# Editing an antibody Fv against a phage tail assembly protein

Target, phage tail assembly protein: MSHQIQIYRSIPLQFPIKDGEGKDITELKIRRAKVADIKQMSNFKGTDADKEIYMLSLLTGLVPEDFDAMDIADYAKVQAALADMQKGK

Starting Fv, with heavy (H:) and light (L:) chains each numbered sequentially: VH: EVKLEESGGGLVQPGRSMKLSCVASGFDQSVYTANWVRQSPEKGLEWIAQIKTLLWGFETYYSDSVKGRFTISRDDSKSSVYLQMKNLRSEDMGIYYCTWLLLYETNWGQGTSVTVSS VL: DVVMTQTPLSLPVSLGDQASISCRSSQSLLSSYGYNELHWYLQKPGQSPKLLIHRASNRASGVPDRFSGSGSGTDFTLKISRVEAEDLGVYFCSQNLKRPWTFGGGTKLELK

A model of the two together, with the target as the first chain:
Amino acid sequence: MSHQIQIYRSIPLQFPIKDGEGKDITELKIRRAKVADIKQMSNFKGTDADKEIYMLSLLTGLVPEDFDAMDIADYAKVQAALADMQKGK
Amino acid sequence: EVKLEESGGGLVQPGRSMKLSCVASGFDQSVYTANWVRQSPEKGLEWIAQIKTLLWGFETYYSDSVKGRFTISRDDSKSSVYLQMKNLRSEDMGIYYCTWLLLYETNWGQGTSVTVSS
Amino acid sequence: DVVMTQTPLSLPVSLGDQASISCRSSQSLLSSYGYNELHWYLQKPGQSPKLLIHRASNRASGVPDRFSGSGSGTDFTLKISRVEAEDLGVYFCSQNLKRPWTFGGGTKLELK
């Protein structure tokens, strides 16, 4: 099975969050989404916000609770980065 | 500063059409889900229509009361969302708000009044 | 559709009173993550609604700590520990777990 280099974008957080062990998370690394990720998001039961956070957890390796702690301005930057990557950037 | 400006409301006769617009500034609206919510004395607050982001393929949803008559659309290059209303009825009267949602954060406009009167 | 029922419809108070508003939903509002997707808004006269409380108990940015929300599933309460003049207006609960998104009928908090 060939495995291509994982391409991801680093997104600095203006307002750092704590992981479950109390360490600072000051940036996110988000990989490009694949069709399978969109399908998993669409099939996840919950609000649209729950589905988006679920997909972001798959793309970043963070857990949903980490996104709950995130400042909304930082969350908007994460979503904008995902949108840019969706356009091939 | 977040700013939302609805326009296009006013007086319209039953059976006629009207198009509402909402222009957003002060935030990256392209990652927000846009909605129209109307308010009337008889029915209170009523969710009408929704258009999702590029992530969701711009999917649209409508309340049953407007399905087939109203069309929501967005133009992210103009930071705008629209509501095309056709075959207006007296029960469509009210104040129409555009809303923009990211997670639990919502931005509401000031509303534009729609009066349906013969 | 999920029906949202608020009580009371009108709540006359004196400034400094405690106030309590109830919201009940016809279906559970628990999401798959275990969050209650019940939200509270305040609409002051001549203004659009503004978010006060999200997910039953979390205050929105800038909301004073005299506002608190509680409840789970189908039964929710908004409390104001000491009513101030700026708190007067109409309070709405809402759910966005299932489309169509629905709102309660409102509770008018007004001076006696």

All structures and binding effects here are computational predictions, and none was measured.

## Trial 1: H:Leu102 to Met

Does binding go down after changing H:Leu102 to Met?

Result: Yes, predicted binding falls, so the start remains the working design. In CDR-H3, H:Leu102 rests against target Ile72, Tyr75 and Ala76. With methionine the complex cannot be placed reliably; its flexible chain may fit this patch less well than branched leucine.

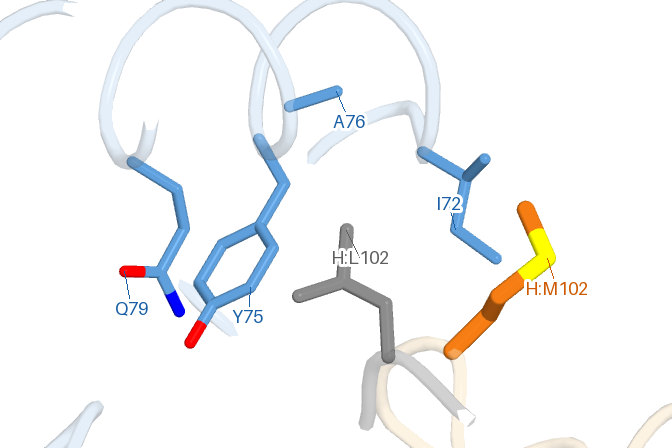
H:Leu102 to Met, with the old side chain gray, the new one orange, and target Ile72, Tyr75, Ala76 and Gln79 blue. Each close-up shows one of several predicted models, with close polar atoms joined by dashes; a bond that most other predictions lack is treated as absent in the text.

## Trial 2: L:Tyr33 to Phe

Does L:Tyr33 to Phe raise, lower or preserve binding?

Result: It raises predicted binding and is kept. This CDR-L1 ring retains target Phe44, Asp50 and Pro64 and adds Ile53 and Tyr54, while H:Leu55 gains target Glu52. Losing the hydroxyl probably lets the ring settle into a largely hydrophobic patch.

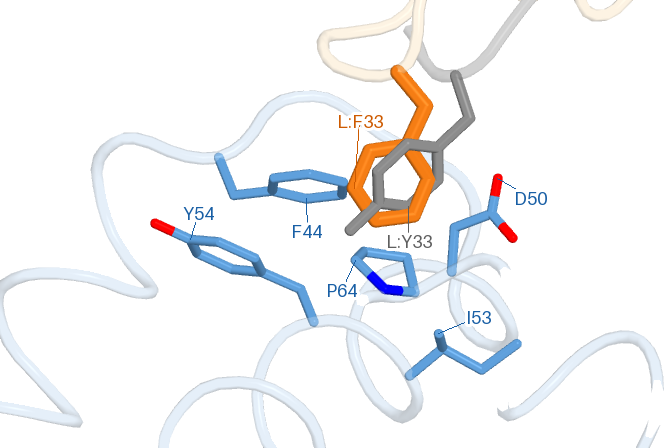
L:Tyr33 to Phe among target Phe44, Asp50, Ile53, Tyr54 and Pro64.

## Trial 3: H:Leu103 to Gly

Were the binder to carry H:Leu103 to Gly, how would it fare?

Result: Likely far worse than the working design, so leucine stays. H:Leu103 in CDR-H3 contacts target Ile72, and the variant has no dependable binding mode. Glycine removes the side chain and may also loosen the loop.

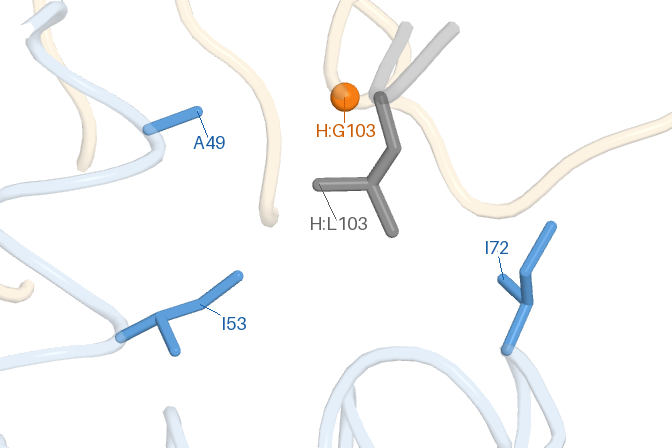
H:Leu103 to Gly near target Ala49, Ile53 and Ile72.

## Trial 4: H:Val31 to Tyr

Does H:Val31 to Tyr hurt or help?

Result: It hurts predicted binding greatly and is dropped. In CDR-H1, H:Val31 lies against target Ala76 and Gln79, with a backbone hydrogen bond to the latter. The variant's placement is uncertain, perhaps because tyrosine is too bulky beside this helix.

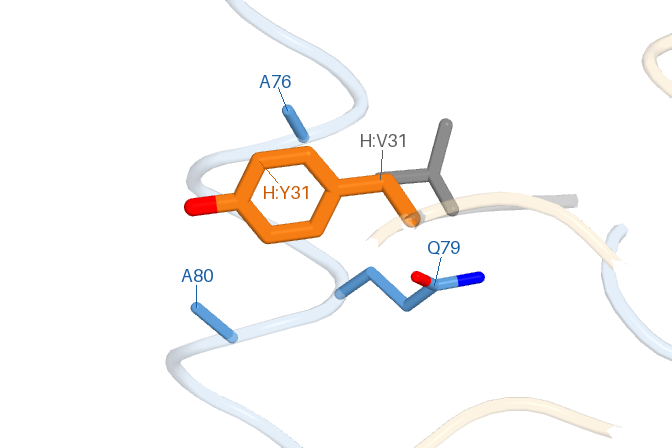
H:Val31 to Tyr, overlaid on the earlier pose, with target Ala76, Gln79 and Ala80.

## Trial 5: H:Tyr32 to Trp, H:Trp56 to Asp, L:Glu37 to Asp

Can you order these edits without worrying about losing binding?

Result: No, predicted binding drops sharply, and none is kept. Beforehand, H:Tyr32 has no lasting contact, H:Trp56 in CDR-H2 meets target Met41 and hydrogen bonds to Glu52, and L:Glu37 touches target Thr47. The variant yields no trustworthy complex. Replacing a large ring with an acid beside target Glu52 is a plausible cause, though not tested alone.

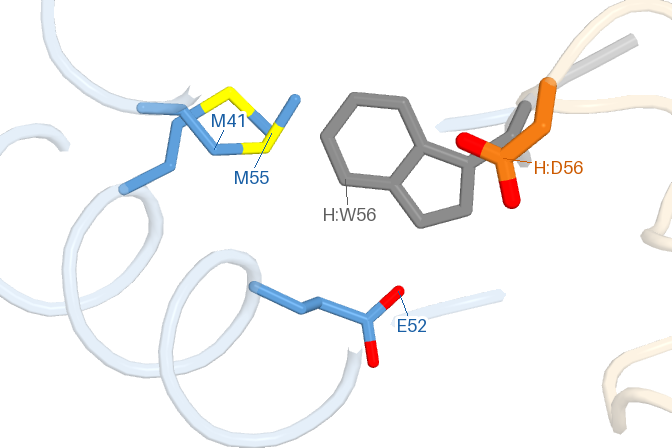
H:Trp56 to Asp beside target Met41, Glu52 and Met55.

## Trial 6: L:Ser32 to Asp

Compared with the working design, does L:Ser32 to Asp improve binding?

Result: Yes, predicted binding improves greatly, and the edit carries forward. Both residues at this CDR-L1 position touch target Phe44 and Lys45, hydrogen bonding to the Lys45 backbone through main chain and side chain. Elsewhere, H:Lys52 loses packing with target Asp48. These contacts do not explain the gain, though a negative charge near target Lys45 may help.

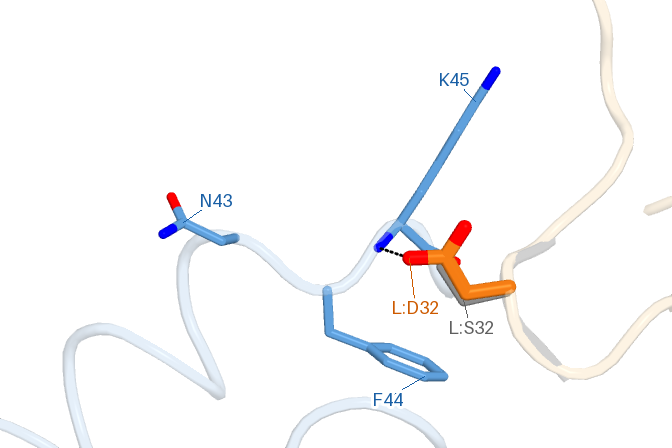
L:Ser32 to Asp beside target Asn43, Phe44 and Lys45.

## Trial 7: H:Tyr32 to Leu, L:Ser31 to Phe, L:Phe33 to Glu

After these edits, does binding go down?

Result: Yes, predicted binding falls steeply, and all are discarded. Beforehand, H:Tyr32 only grazes target Ile72 and L:Ser31 skims target Lys45 and Gly46, whereas L:Phe33 nestles among target Phe44, Asp50, Tyr54 and Pro64. No convincing arrangement emerges afterward. Glutamate plausibly sacrifices ring packing and repels target Asp50, but the other edits may contribute.

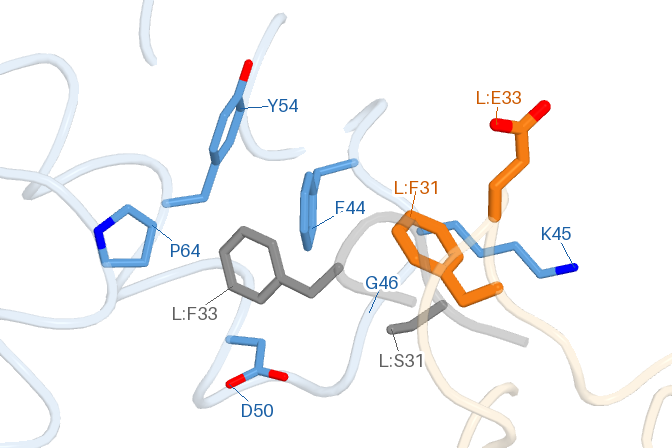
L:Ser31 to Phe and L:Phe33 to Glu, overlaid on the earlier pose, with target Phe44, Lys45, Asp50 and Tyr54.

## Trial 8: H:Leu103 to Arg, H:Glu105 to Asp, L:Arg99 to Lys

Does this combination raise, lower or preserve binding?

Result: It raises predicted binding, and all three edits are kept. H:Leu103 by now only brushes target Ala49, Ile72 and Tyr75. Arginine lies along target Ala49 and Ile53 and forms salt bridges with Asp50 and Asp68.

Neither acid at H:105 holds a contact, and L:Lys99 preserves the CDR-L3 salt bridge to target Asp48. H:Lys52 and H:Leu102 gain packing with target Asp48 and Tyr75, respectively. Charge pairing could explain the improvement, but the credit belongs to the set.

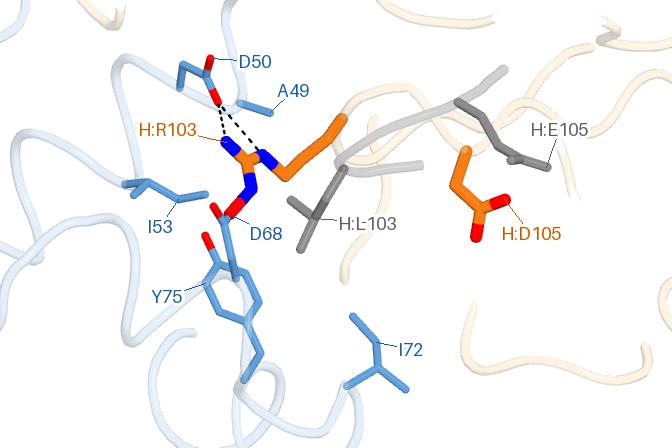
H:Leu103 to Arg and H:Glu105 to Asp with target Ala49, Asp50, Ile53, Asp68 and Ile72.

## Trial 9: H:Gly57 to Phe

How would the binder fare with H:Gly57 to Phe?

Result: Likely worse than the working design, so glycine stays. This CDR-H2 glycine has no persistent contact, and the ring just reaches target Gln86. The loop may need glycine's backbone freedom.

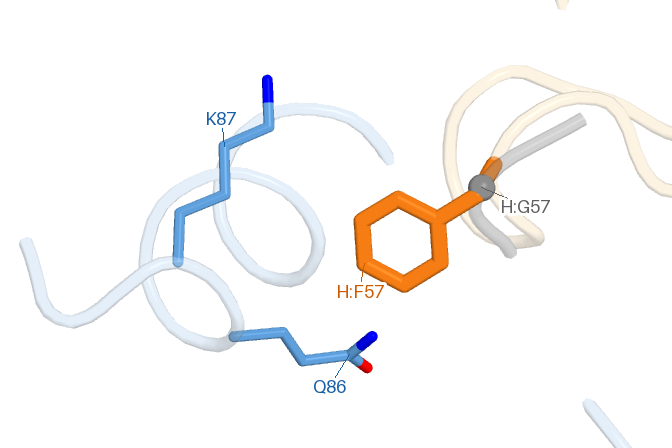
H:Gly57 to Phe near target Gln86 and Lys87.

## Trial 10: L:Asp32 to Ile

Does L:Asp32 to Ile hurt or help?

Result: It hurts predicted binding and is dropped. Isoleucine still touches target Phe44 and Lys45, but the hydrogen bonds to the Lys45 backbone disappear. Heavy-chain contacts also rearrange, with H:Val31 losing its bond to target Gln79. This target loop appears to prefer a polar partner.

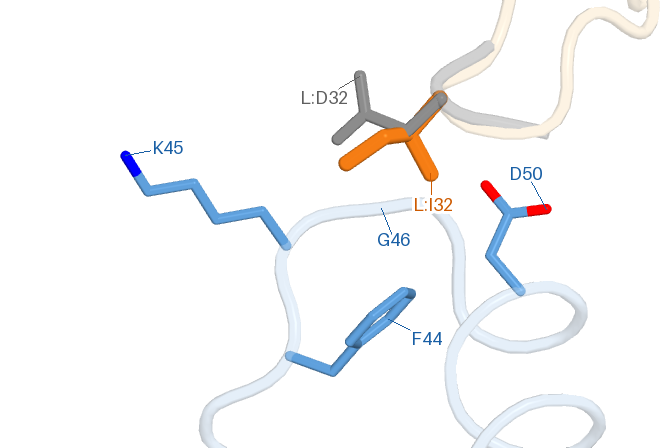
L:Asp32 to Ile, with the old binder overlaid on the new pose, beside target Phe44, Lys45, Gly46 and Asp50.

## Trial 11: H:Ser30 to Phe

Can you order H:Ser30 to Phe without fear of losing binding?

Result: No, binding is expected to drop, so serine stays. This CDR-H1 position trades a glancing contact with target Gln79 for packing against target Ala76. The contacts leave the decline unexplained.

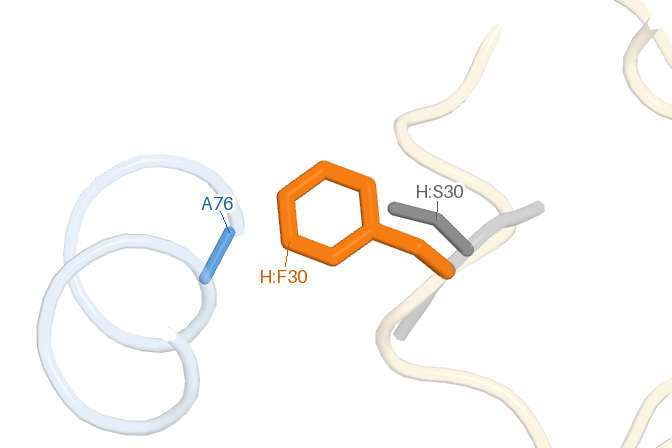
H:Ser30 to Phe beside target Ala76.

## Trial 12: H:Leu54 to Phe, H:Gly57 to Phe, L:Glu37 to Ala

Does this version bind better than the working design?

Result: No, predicted binding declines greatly, and nothing is kept. H:Phe54 reaches target Ala83 and Lys87, where leucine has no stable contact, and H:Phe57 grazes target Gln86. L:Ala37 removes a like charge near target Asp50 but loses most contact with Thr47. Among other shifts, H:Tyr104 gains a hydrogen bond to target Asp68, while H:Val31 loses its own to target Gln79. The added rings may unsettle the heavy-chain fit.

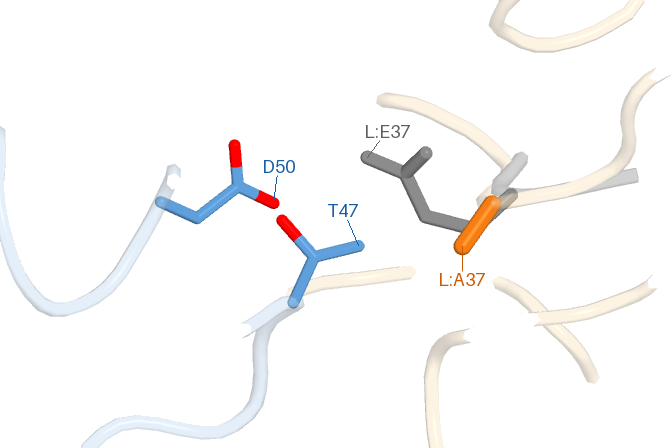
L:Glu37 to Ala near target Thr47 and Asp50.

## Trial 13: H:Gln29 to Ser, H:Leu54 to Phe, H:Gly57 to Phe

Does binding go down with these edits together?

Result: Yes, predicted binding drops sharply, and the working design stands. Neither residue at H:29 steadily engages the target. H:Phe54 meets target Gln86 and Lys87, and H:Phe57 skims that glutamine. L:Tyr35 gains a hydrogen bond to target Asp68, but H:Val31 again loses its bond. The shared phenylalanine pair in this trial and the previous one suggests that CDR-H2 tolerates the extra bulk poorly.

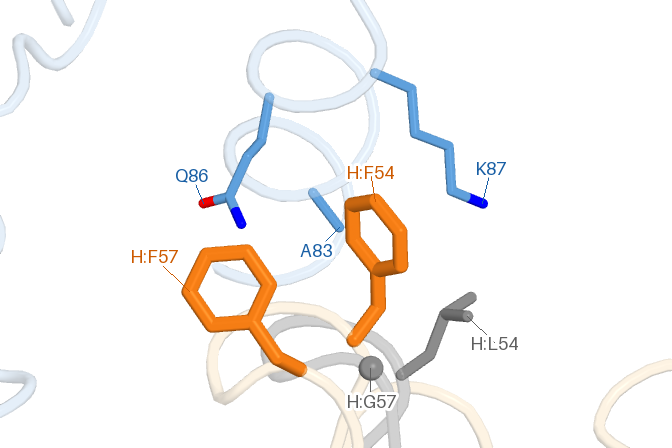
H:Leu54 to Phe and H:Gly57 to Phe near target Ala83, Gln86 and Lys87.

## Trial 14: H:Arg103 to Tyr

Does H:Arg103 to Tyr raise, lower or preserve binding?

Result: It lowers predicted binding, so arginine stays. Tyrosine contacts target Ile53 and Asp68 but cannot form the salt bridges to Asp50 and Asp68. This single edit supports the inference that positive charge suits this acidic patch.

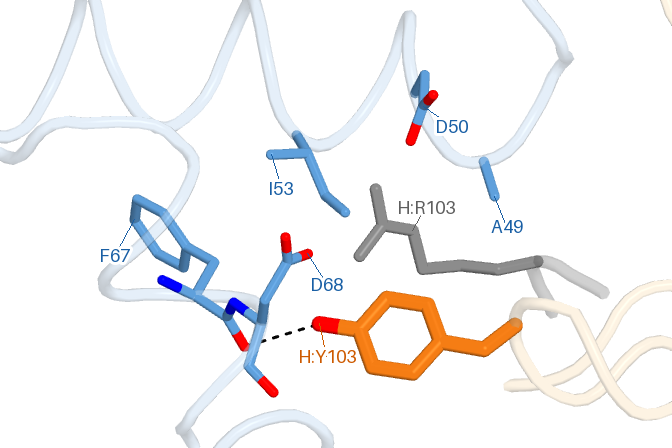
H:Arg103 to Tyr among target Ala49, Asp50, Ile53, Phe67 and Asp68.

## Trial 15: H:Val31 to Ile, H:Leu102 to Tyr, L:Arg55 to Lys

Were the binder to carry these edits, how would it fare?

Result: Likely worse than the working design, so none is adopted. H:Ile31 keeps valine's contacts and adds target Ile72, H:102 switches from target Tyr75 to Ile72, and H:Arg103 loses target Ala49. In CDR-L2, L:Lys55 reduces a salt bridge with target Asp50 to a faint touch. That loss may matter, though the edits are not separated.

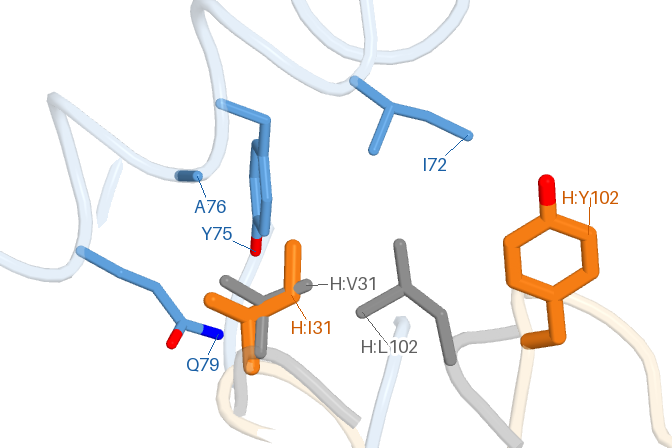
H:Val31 to Ile and H:Leu102 to Tyr with target Ile72, Tyr75, Ala76 and Gln79.

## Trial 16: H:Asp28 to Gln, L:Asp32 to Val, L:Glu37 to Phe

Do these edits hurt or help?

Result: They hurt predicted binding greatly and are dropped. H:28 stays marginal near target Ala76, L:Phe37 keeps target Thr47 and adds Ala49, and the binder shifts on the target. L:Val32 loses the hydrogen bonds to target Lys45, as isoleucine does, which probably explains part of the decline.

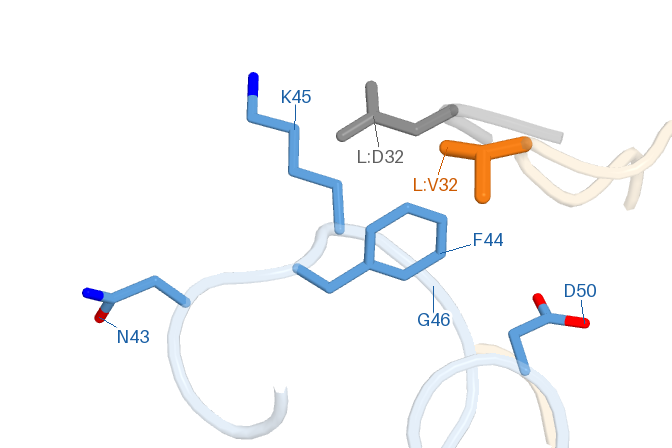
L:Asp32 to Val beside target Phe44, Lys45 and Gly46.

## The final design

The best design comes from trial 8 and carries L:Tyr33 to Phe, L:Ser32 to Asp, H:Leu103 to Arg, H:Glu105 to Asp and L:Arg99 to Lys. It is predicted to bind far better than the start, with moderate confidence in the modelled interface.

Final sequence: VH: EVKLEESGGGLVQPGRSMKLSCVASGFDQSVYTANWVRQSPEKGLEWIAQIKTLLWGFETYYSDSVKGRFTISRDDSKSSVYLQMKNLRSEDMGIYYCTWLLRYDTNWGQGTSVTVSS VL: DVVMTQTPLSLPVSLGDQASISCRSSQSLLSDFGYNELHWYLQKPGQSPKLLIHRASNRASGVPDRFSGSGSGTDFTLKISRVEAEDLGVYFCSQNLKKPWTFGGGTKLELK

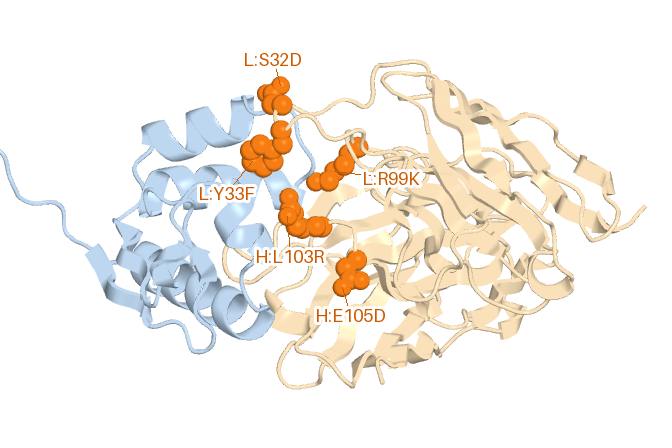
The whole final complex, with the target pale blue, the binder pale orange and side chains that differ from the start as orange spheres.

## What this target wants

In CDR-L1, the predictions favor aspartate at L:32, hydrogen bonding to the target Lys45 backbone, and phenylalanine at L:33 against target Phe44, Tyr54 and Pro64. They also favor positive charge facing the target's acids: H:Arg103 pairs with Asp50 and Asp68, alongside the retained salt bridges from L:Arg55 to Asp50 and from H:Lys52 and L:Lys99 to Asp48.

Along the target's helices, the favored design keeps compact H:Val31, branched H:Leu55 and H:Leu102, and aromatic H:Trp56. The predictions disfavor hydrophobic residues at L:32, methionine at H:102, glycine or tyrosine at H:103, and aromatic rings at H:30, H:31 or H:57. Acids at L:33 or H:56 and phenylalanine at H:54 also look risky, although that evidence comes only from combined edits.